# Designing a minibinder against a *Microcystis* phosphatase

The target is 2-hydroxy-3-keto-5-methylthiopentenyl-1-phosphate phosphatase from *Microcystis aeruginosa*.

Target sequence: MSKIVFCDFDGTITAVETFAGMLKEFAPDLSAQIMPQMYARTLTLRRGVRQLLESIPSQKYADILAYAESKPIRPGLAEFLAFLQEQSIPFIIISGGIQGMIETVLKREGLLDKVTAIYGVNLHTQGEYLQVHSDWENETELVAKALIMAKYSGVETIAIGDSVTDITMARRADLVFARDRLIDYLQAENQPYIPWDNFFEIREYLLLRD

Starting binder sequence: MEYTVYKDEKRGRLRIEAGDLVVIVFIVKFPNGDRADWAVRPADKPDAWTKLQKHRVKTIDDAIEAILEELQ

Backbone model:
């Protein structure tokens, strides 16, 4: 049976939460005002994240990329991608974070050409402030992971994630590797999962399974 | 048979060294119990793993007992 891997980026590939940290760094006052509303669900991620990003001057974009470039990734990603390539298994990054941030980190690691696709938020910099564009927006999310996953059928889907933004992906996947806050939500929803720490462990499981 | 268990409960992984054998165990979490997905190799042949075998279990100790019994 053909397989596909869907993987979150911020806090999953990066060893620390990167996107929320970037928003606090570059829009500190507005973040303090509206992040509690997003946590309380009185403001959607779609609206809150757009408002934060579009408050940032376009001239800061290079500094945003540098912020992302400074962040470490979890061990074993290169080896995992090589294993997936040997097995002809696509690796797709789906993230509510910034396409450019993801690409910058992967370029640093020499891995950008080893991933099959990246679905993230695009930023245009021609105006005075950043402008958000996303082809995968729904009512509550700038990047609707379930919508992207629905493009694939007849394959085993493997999801890798760390947070609440991964729950819709996890619900749709055949096999789930979960860490951090995602575990709490999966337990509360009675969803099966495999705990994970680094990509060597995921590679080892898939190698021995098949 | 004598054995030693190395547990990592955060990762849901076990390593069992039993005689000439090494076992790796992954715990798959389910709401109504767990599943132990496990493989075994000779200690002196690090690339000679079996494929994963699967056992539904109530506890990690039950998984260890079931695996050791099957290895005999």
């Amino acid at each position: 049976m053909s397989k596909i891997v869907f993987c979150d980026f911020d806090g999953t590939i990066t060893a620390v939460e990167t996107f929320a940290g970037m928003l606090k760094e570059f829009a500190p006052d507005l973040s303090a005002q509206i992040m509690p509303q997003m946590y309380a669900r009185t403001l959607t991620l779609r609206r809150g994240v757009r408002q934060l990003l579009e408050s940032i001057p376009s001239q800061k974009y290079a500094d945003i990329l540098a912020y992302a470039e400074s962040k470490p990734i979890r061990p074993g990603l290169a080896e995992f991608l090589a294993f997936l390539q040997e097995q002809s298994i696509p690796f797709i990054i789906i993230s509510g974070g910034i396409q450019g941030m993801i690409e910058t980190v992967l370029k640093r690691e020499g891995l950008l050409d080893k991933v099959t696709a990246i679905y993230g938020v695009n930023l245009h910099t021609q105006g005075e402030y950043l402008q958000v564009h996303s082809d995968w927006e729904n009512e509550t999310e700038l990047v609707a992971k379930a919508l992207i996953m629905a493009k694939y059928s007849g394959v085993e889907t493997i999801a890798i994630g760390d947070s609440v933004t991964d729950i819709t992906m996890a619900r749709r996947a055949d096999l789930v590797f979960a860490r951090d806050r995602l575990i709490d939500y999966l337990q509360a929803e009675n969803q099966p999962y495999i705990p994970w720490d680094n990509f060597f462990e995921i590679r080892e499981y898939l190698l021995l399974r098949d | 048979m004598e054995y030693t268990v190395y547990k990592d409960e955060k990762r849901g992984r076990l390593r069992i060294e039993a005689g000439d054998l090494v076992v790796i165990v992954f715990i798959v979490k389910f709401p109504n119990g767990d599943r132990a997905d496990w493989a075994v190799r000779p200690a002196d042949k690090p690339d000679a793993w079996t494929k994963l075998q699967k056992h539904r279990v109530k506890t990690i100790d039950d998984a260890i007992e079931a695996i050791l019994e099957e290895l005999q």

All structures and binding outcomes here are computed predictions, not measurements.

## Design 1: Val28Met

Q: Is the Val28Met variant predicted to bind more strongly than the starting design?

A: No, far more weakly. The binder's Val28, on strand 3, rests against target Ile194, whereas methionine leaves no reliably modelled complex. Its longer side chain probably overfills a space suited to valine. The starting design remains the running best.

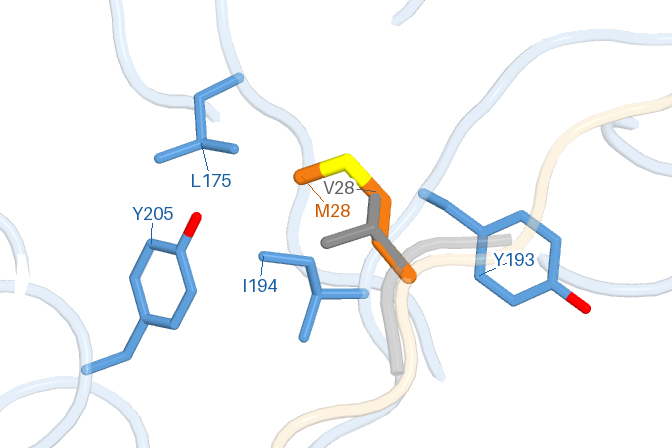
Val28Met, with the old side chain gray, the new one orange, and target Leu175, Tyr193, Ile194 and Tyr205 blue. Only one of the repeated predictions is pictured each time, with dashes for its possible hydrogen bonds; the discussion ignores those that don't recur across predictions.

## Design 2: Leu52Met

Q: Does Leu52Met weaken predicted binding?

A: No, it is essentially unchanged. In this binder loop, both residues nestle against target Tyr205, Leu208 and Arg209 and form a backbone hydrogen bond with Leu208. A flexible hydrophobic side chain of similar size apparently does the same job. Leucine stays.

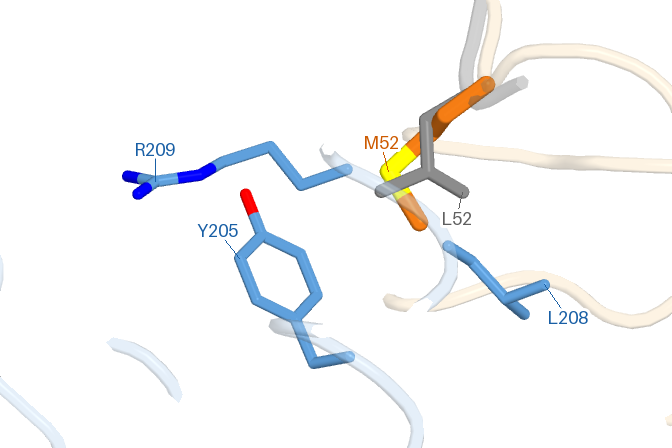
Leu52Met beside target Tyr205, Leu208 and Arg209.

## Design 3: Phe30Thr

Q: How does Phe30Thr change modelled binding?

A: It leaves binding much as it is. The binder's Phe30, on strand 3, lies against target Pro192, which the smaller threonine only grazes. Neighbouring binder Pro31 picks up contact with that proline, perhaps compensating. The mutation is not kept.

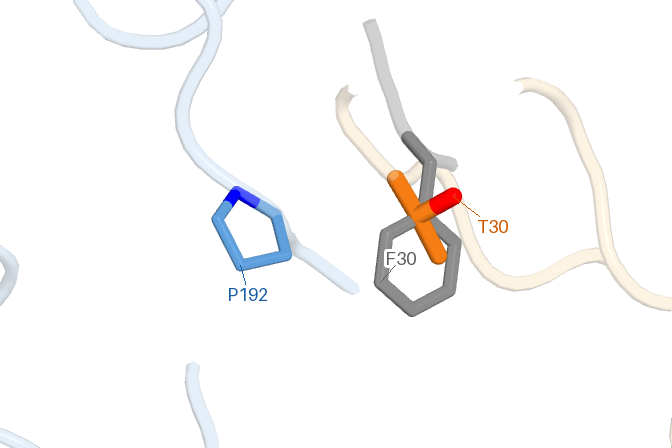
Phe30Thr beside target Pro192.

## Design 4: Gly12Met/Leu52Tyr

Q: What is the predicted binding outcome of Gly12Met/Leu52Tyr?

A: Severely impaired binding. Beforehand, binder Gly12 on strand 2 brushes target Pro195, and binder Leu52 sits against target Tyr205, Leu208 and Arg209. Afterwards, the binder cannot be placed with confidence. Both mutations add bulk, so crowding is plausible, but neither can be blamed alone. Both are dropped.

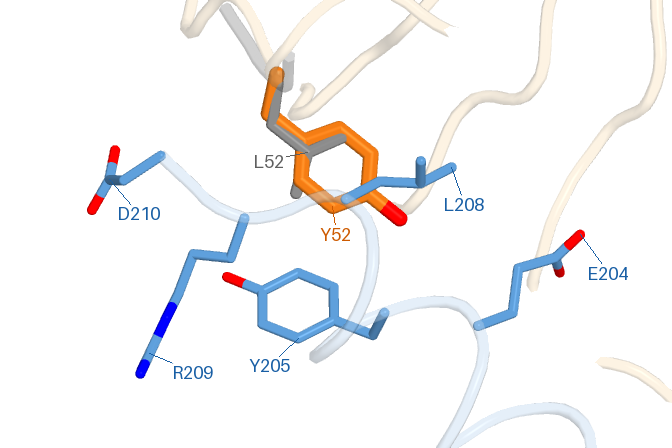
Leu52Tyr with target Glu204, Tyr205, Leu208, Arg209 and Asp210.

## Design 5: Ile64Val/Glu70Val

Q: Is the effect of Ile64Val/Glu70Val on computed affinity enhancing, neutral or detrimental?

A: Enhancing. Both positions lie in the binder's helix, and neither touches the target consistently before or after, so contacts do not explain the gain. An effect on the binder's own fold is possible. This design becomes the running best.

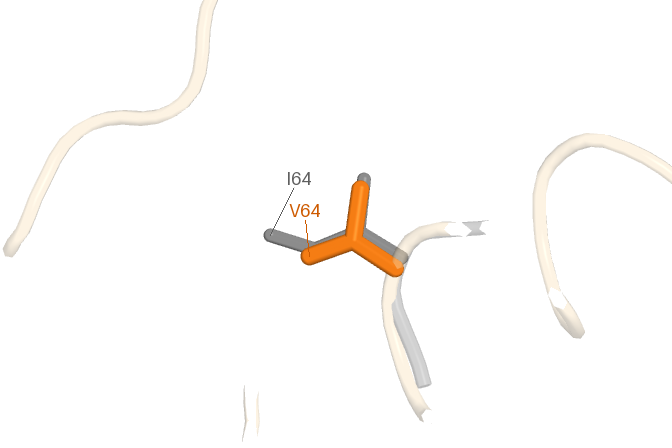
Ile64Val, with no target residue near enough to draw.

## Design 6: Phe30Ile

Q: Is the Phe30Ile variant expected to bind more strongly than the running best?

A: Yes, more strongly. Where phenylalanine leans on target Pro192, isoleucine only skims it and target Asn190, and binder Pro31 loses its contact with Asn190. These losses do not explain the improvement. Since threonine is also tolerated, the ring seems dispensable, and isoleucine may suit the strand by being both β-branched and hydrophobic. The mutation is carried forward.

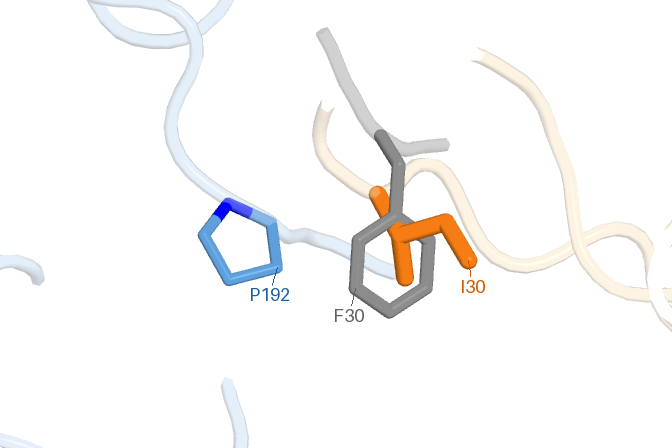
Phe30Ile beside target Pro192.

## Design 7: Lys29Met

Q: Does Lys29Met make this a weaker binder in the predictions?

A: Yes, weaker. Either residue on binder strand 3 lies against target Tyr193 and forms a backbone hydrogen bond with it. Elsewhere, some contacts appear, but binder Arg13 loses its salt bridge to target Glu204. That loss or the missing positive charge may matter on this acidic surface, as the local contacts offer no explanation. Lysine stays.

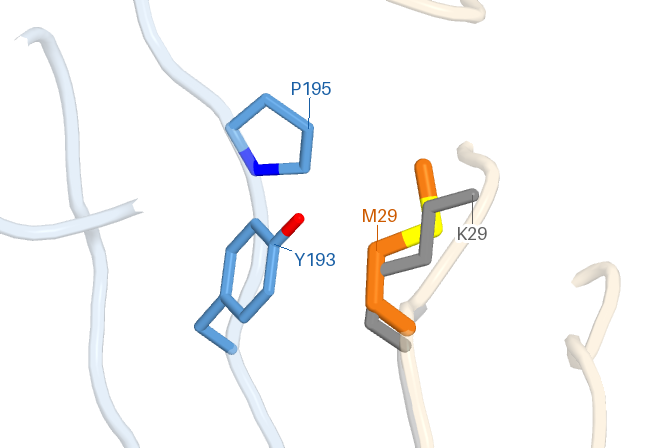
Lys29Met beside target Tyr193 and Pro195.

## Design 8: His55Leu

Q: How does His55Leu change predicted binding?

A: It erodes binding sharply. The binder's His55, on strand 5, has no lasting contact with the target, yet leucine leaves no dependable bound arrangement. The contacts cannot account for this; histidine may help maintain the binder's shape. It is retained.

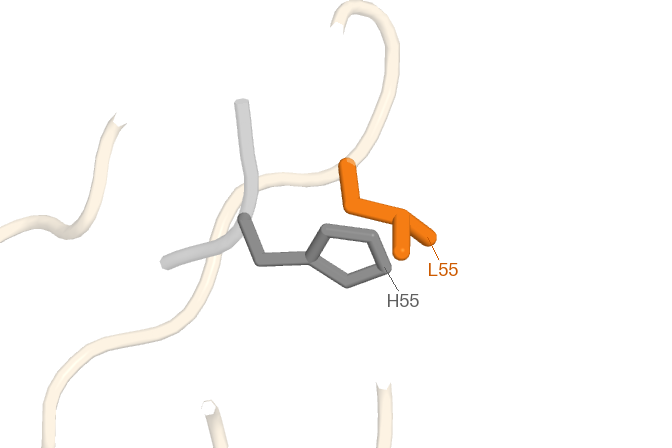
His55Leu, with the old binder overlaid on the new pose and no target residue near enough to draw.

## Design 9: Val28Ile/Ala39Leu

Q: How does modelled binding fare with Val28Ile/Ala39Leu?

A: It is greatly impaired. In the running best, binder Val28 meets target Ile194, and binder Ala39 on strand 4 just reaches target Leu208. With both enlarged, no trustworthy complex emerges. A tight fit at position 28 would agree with Val28Met, although the leucine could equally be responsible. Neither mutation is kept.

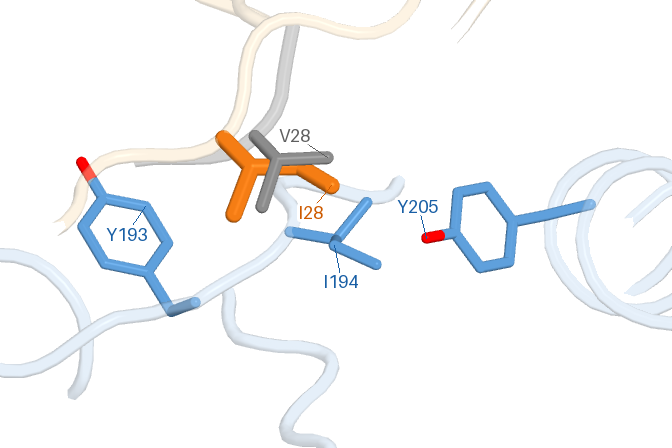
Val28Ile with target Tyr193, Ile194 and Tyr205.

## Design 10: Arg13Asn/Ile24His

Q: Is Arg13Asn/Ile24His enhancing, neutral or detrimental for predicted affinity?

A: Roughly neutral. On binder strand 2, Arg13 forms salt bridges with target Glu201 and Glu204, whereas asparagine only brushes target Pro195 and Glu201. On binder strand 3, His24 preserves isoleucine's contact with target Glu204 and adds a hydrogen bond to it. The two mutations may offset each other, but this design alone cannot separate their effects. The running best stands.

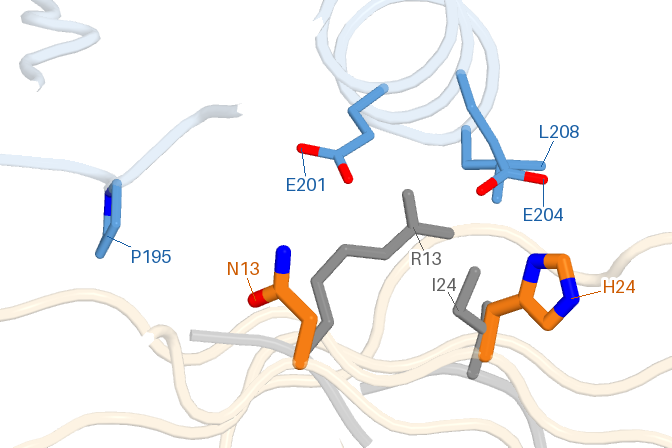
Arg13Asn/Ile24His with target Pro195, Glu201, Glu204 and Leu208.

## Design 11: Ile24Glu/Leu52Phe

Q: Is the Ile24Glu/Leu52Phe variant predicted to bind more strongly than the running best?

A: No, more weakly. Binder position 24 trades snug contact with target Glu204 for a negative charge beside it, which should repel. Binder Phe52 still meets target Tyr205, Leu208 and Arg209 but lacks leucine's backbone hydrogen bond to Leu208. Binder Arg13 also loses its salt bridge to target Glu201. Either mutation could cause the decline, and both are discarded.

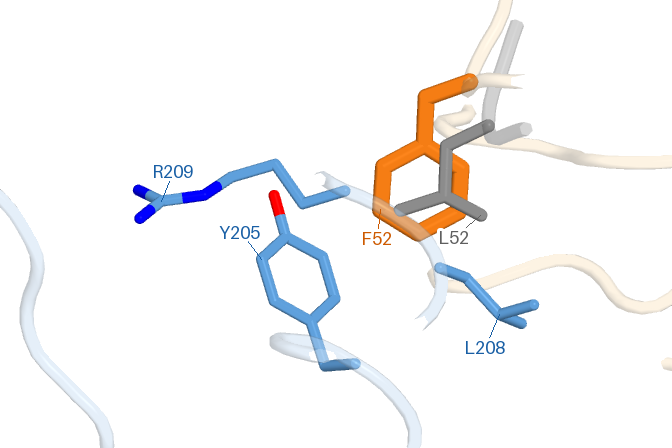
Leu52Phe beside target Tyr205, Leu208 and Arg209.

## Design 12: Asn32Lys

Q: Does Asn32Lys weaken computed binding?

A: No, it stays about the same. This binder loop position makes only glancing contact with target Asn190 as either residue, and the added charge finds no salt-bridge partner on the target. Extra contacts elsewhere bring no clear benefit. Asparagine stays.

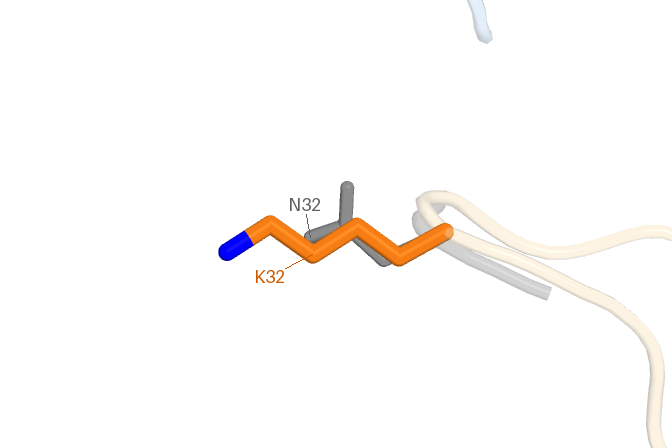
Asn32Lys, with no target residue close enough to show.

## Design 13: Arg13Asn

Q: How does Arg13Asn alone change predicted binding?

A: It boosts binding. Arginine's salt bridges to target Glu201 and Glu204 give way to a hydrogen bond from asparagine to Glu204. Nearby, binder Lys7 gains a salt bridge to target Asp197, while binder Lys10 gains a backbone hydrogen bond to target Asn198 and contact with target Phe200. Binder Arg11 gives up its packing against target Asp197 and its salt bridge to Glu201.

The shorter side chain may let the neighbouring loop settle more favorably. Design 10 starts from the same running best, so its His24 apparently cancels this benefit despite forming a hydrogen bond. Arg13Asn is carried forward.

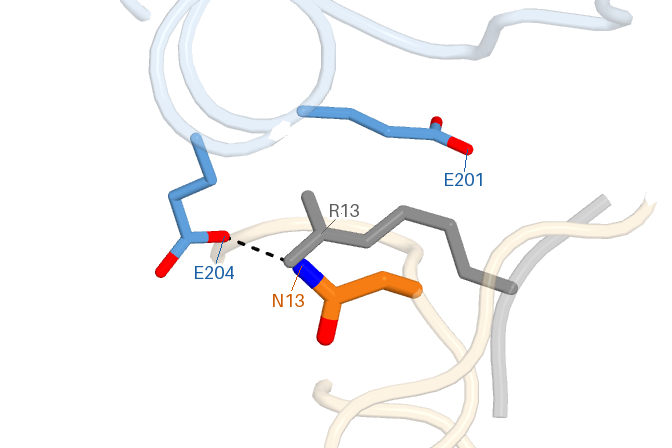
Arg13Asn with target Glu201 and Glu204, the old binder overlaid on the new pose.

## Design 14: Val64Ile

Q: What is the expected binding outcome of Val64Ile?

A: Essentially unchanged binding. This restores the original residue in the binder's helix, and neither side chain holds a contact with the target. The result hints that Glu70Val supplies the gain in design 5, though that mutation is never tested alone. Valine stays.

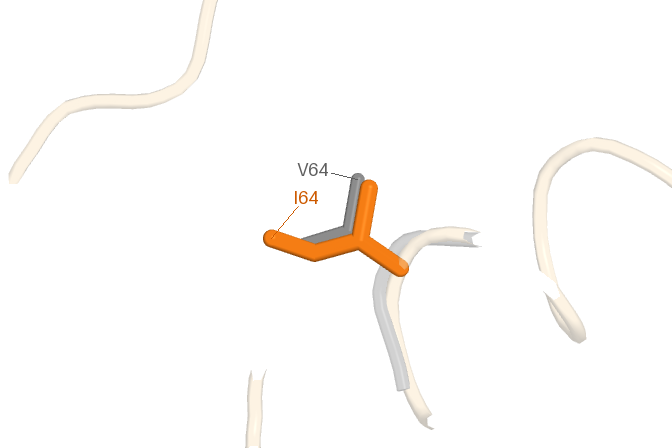
Val64Ile, with no target residue within drawing range.

## The overall best

Design 13 is the overall best. It carries Arg13Asn/Phe30Ile/Ile64Val/Glu70Val, has a confidently modelled interface, and is predicted to bind far better than the starting design.

Final binder sequence: MEYTVYKDEKRGNLRIEAGDLVVIVFIVKIPNGDRADWAVRPADKPDAWTKLQKHRVKTIDDAVEAILEVLQ

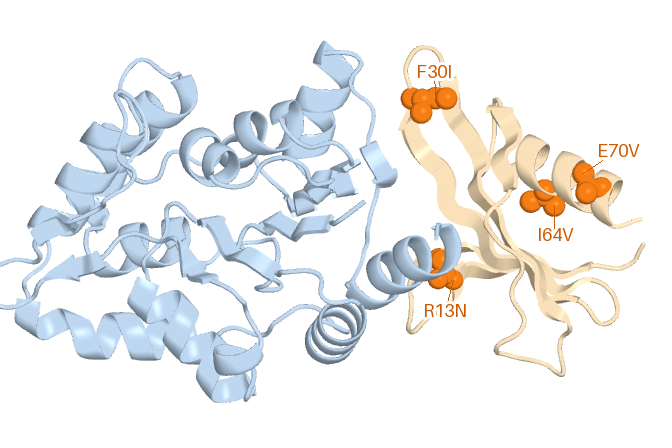
The final complex, with the target pale blue, the binder pale orange and the side chains that differ from the start as orange spheres.

## What this target wants from a binder

Along the target's strand, the predictions favor backbone pairing between binder Lys29 and target Tyr193, with compact binder Val28 against target Ile194. Lysine does better than methionine at binder position 29, and isoleucine better than phenylalanine at 30.

On the target's helix, they favor hydrophobic cover for Tyr205 and Leu208, supplied by binder Ile24, Phe26, Trp49 and Leu52. Binder Asp37 adds a hydrogen bond to target Tyr205, although it, Phe26 and Trp49 are never varied. Leucine or methionine at binder position 52 preserves the backbone hydrogen bond to target Leu208.

Around the target's acidic residues, they favor short, neutral asparagine at binder position 13, flanked by positive charges: binder Lys7 pairs with target Asp197, and binder Arg11 and Arg15 with target Glu204. Away from the interface, they favor keeping binder His55 and probably valine at 70.

The clearest binder mutations to avoid are Val28Met and His55Leu. Added bulk at 12 or 39, isoleucine at 28, an aromatic ring at 52 and a negative charge at 24 are also suspect, but each appears only in a pair of mutations. Histidine at 24 seems less favorable than isoleucine, so an extra hydrogen bond need not improve predicted binding.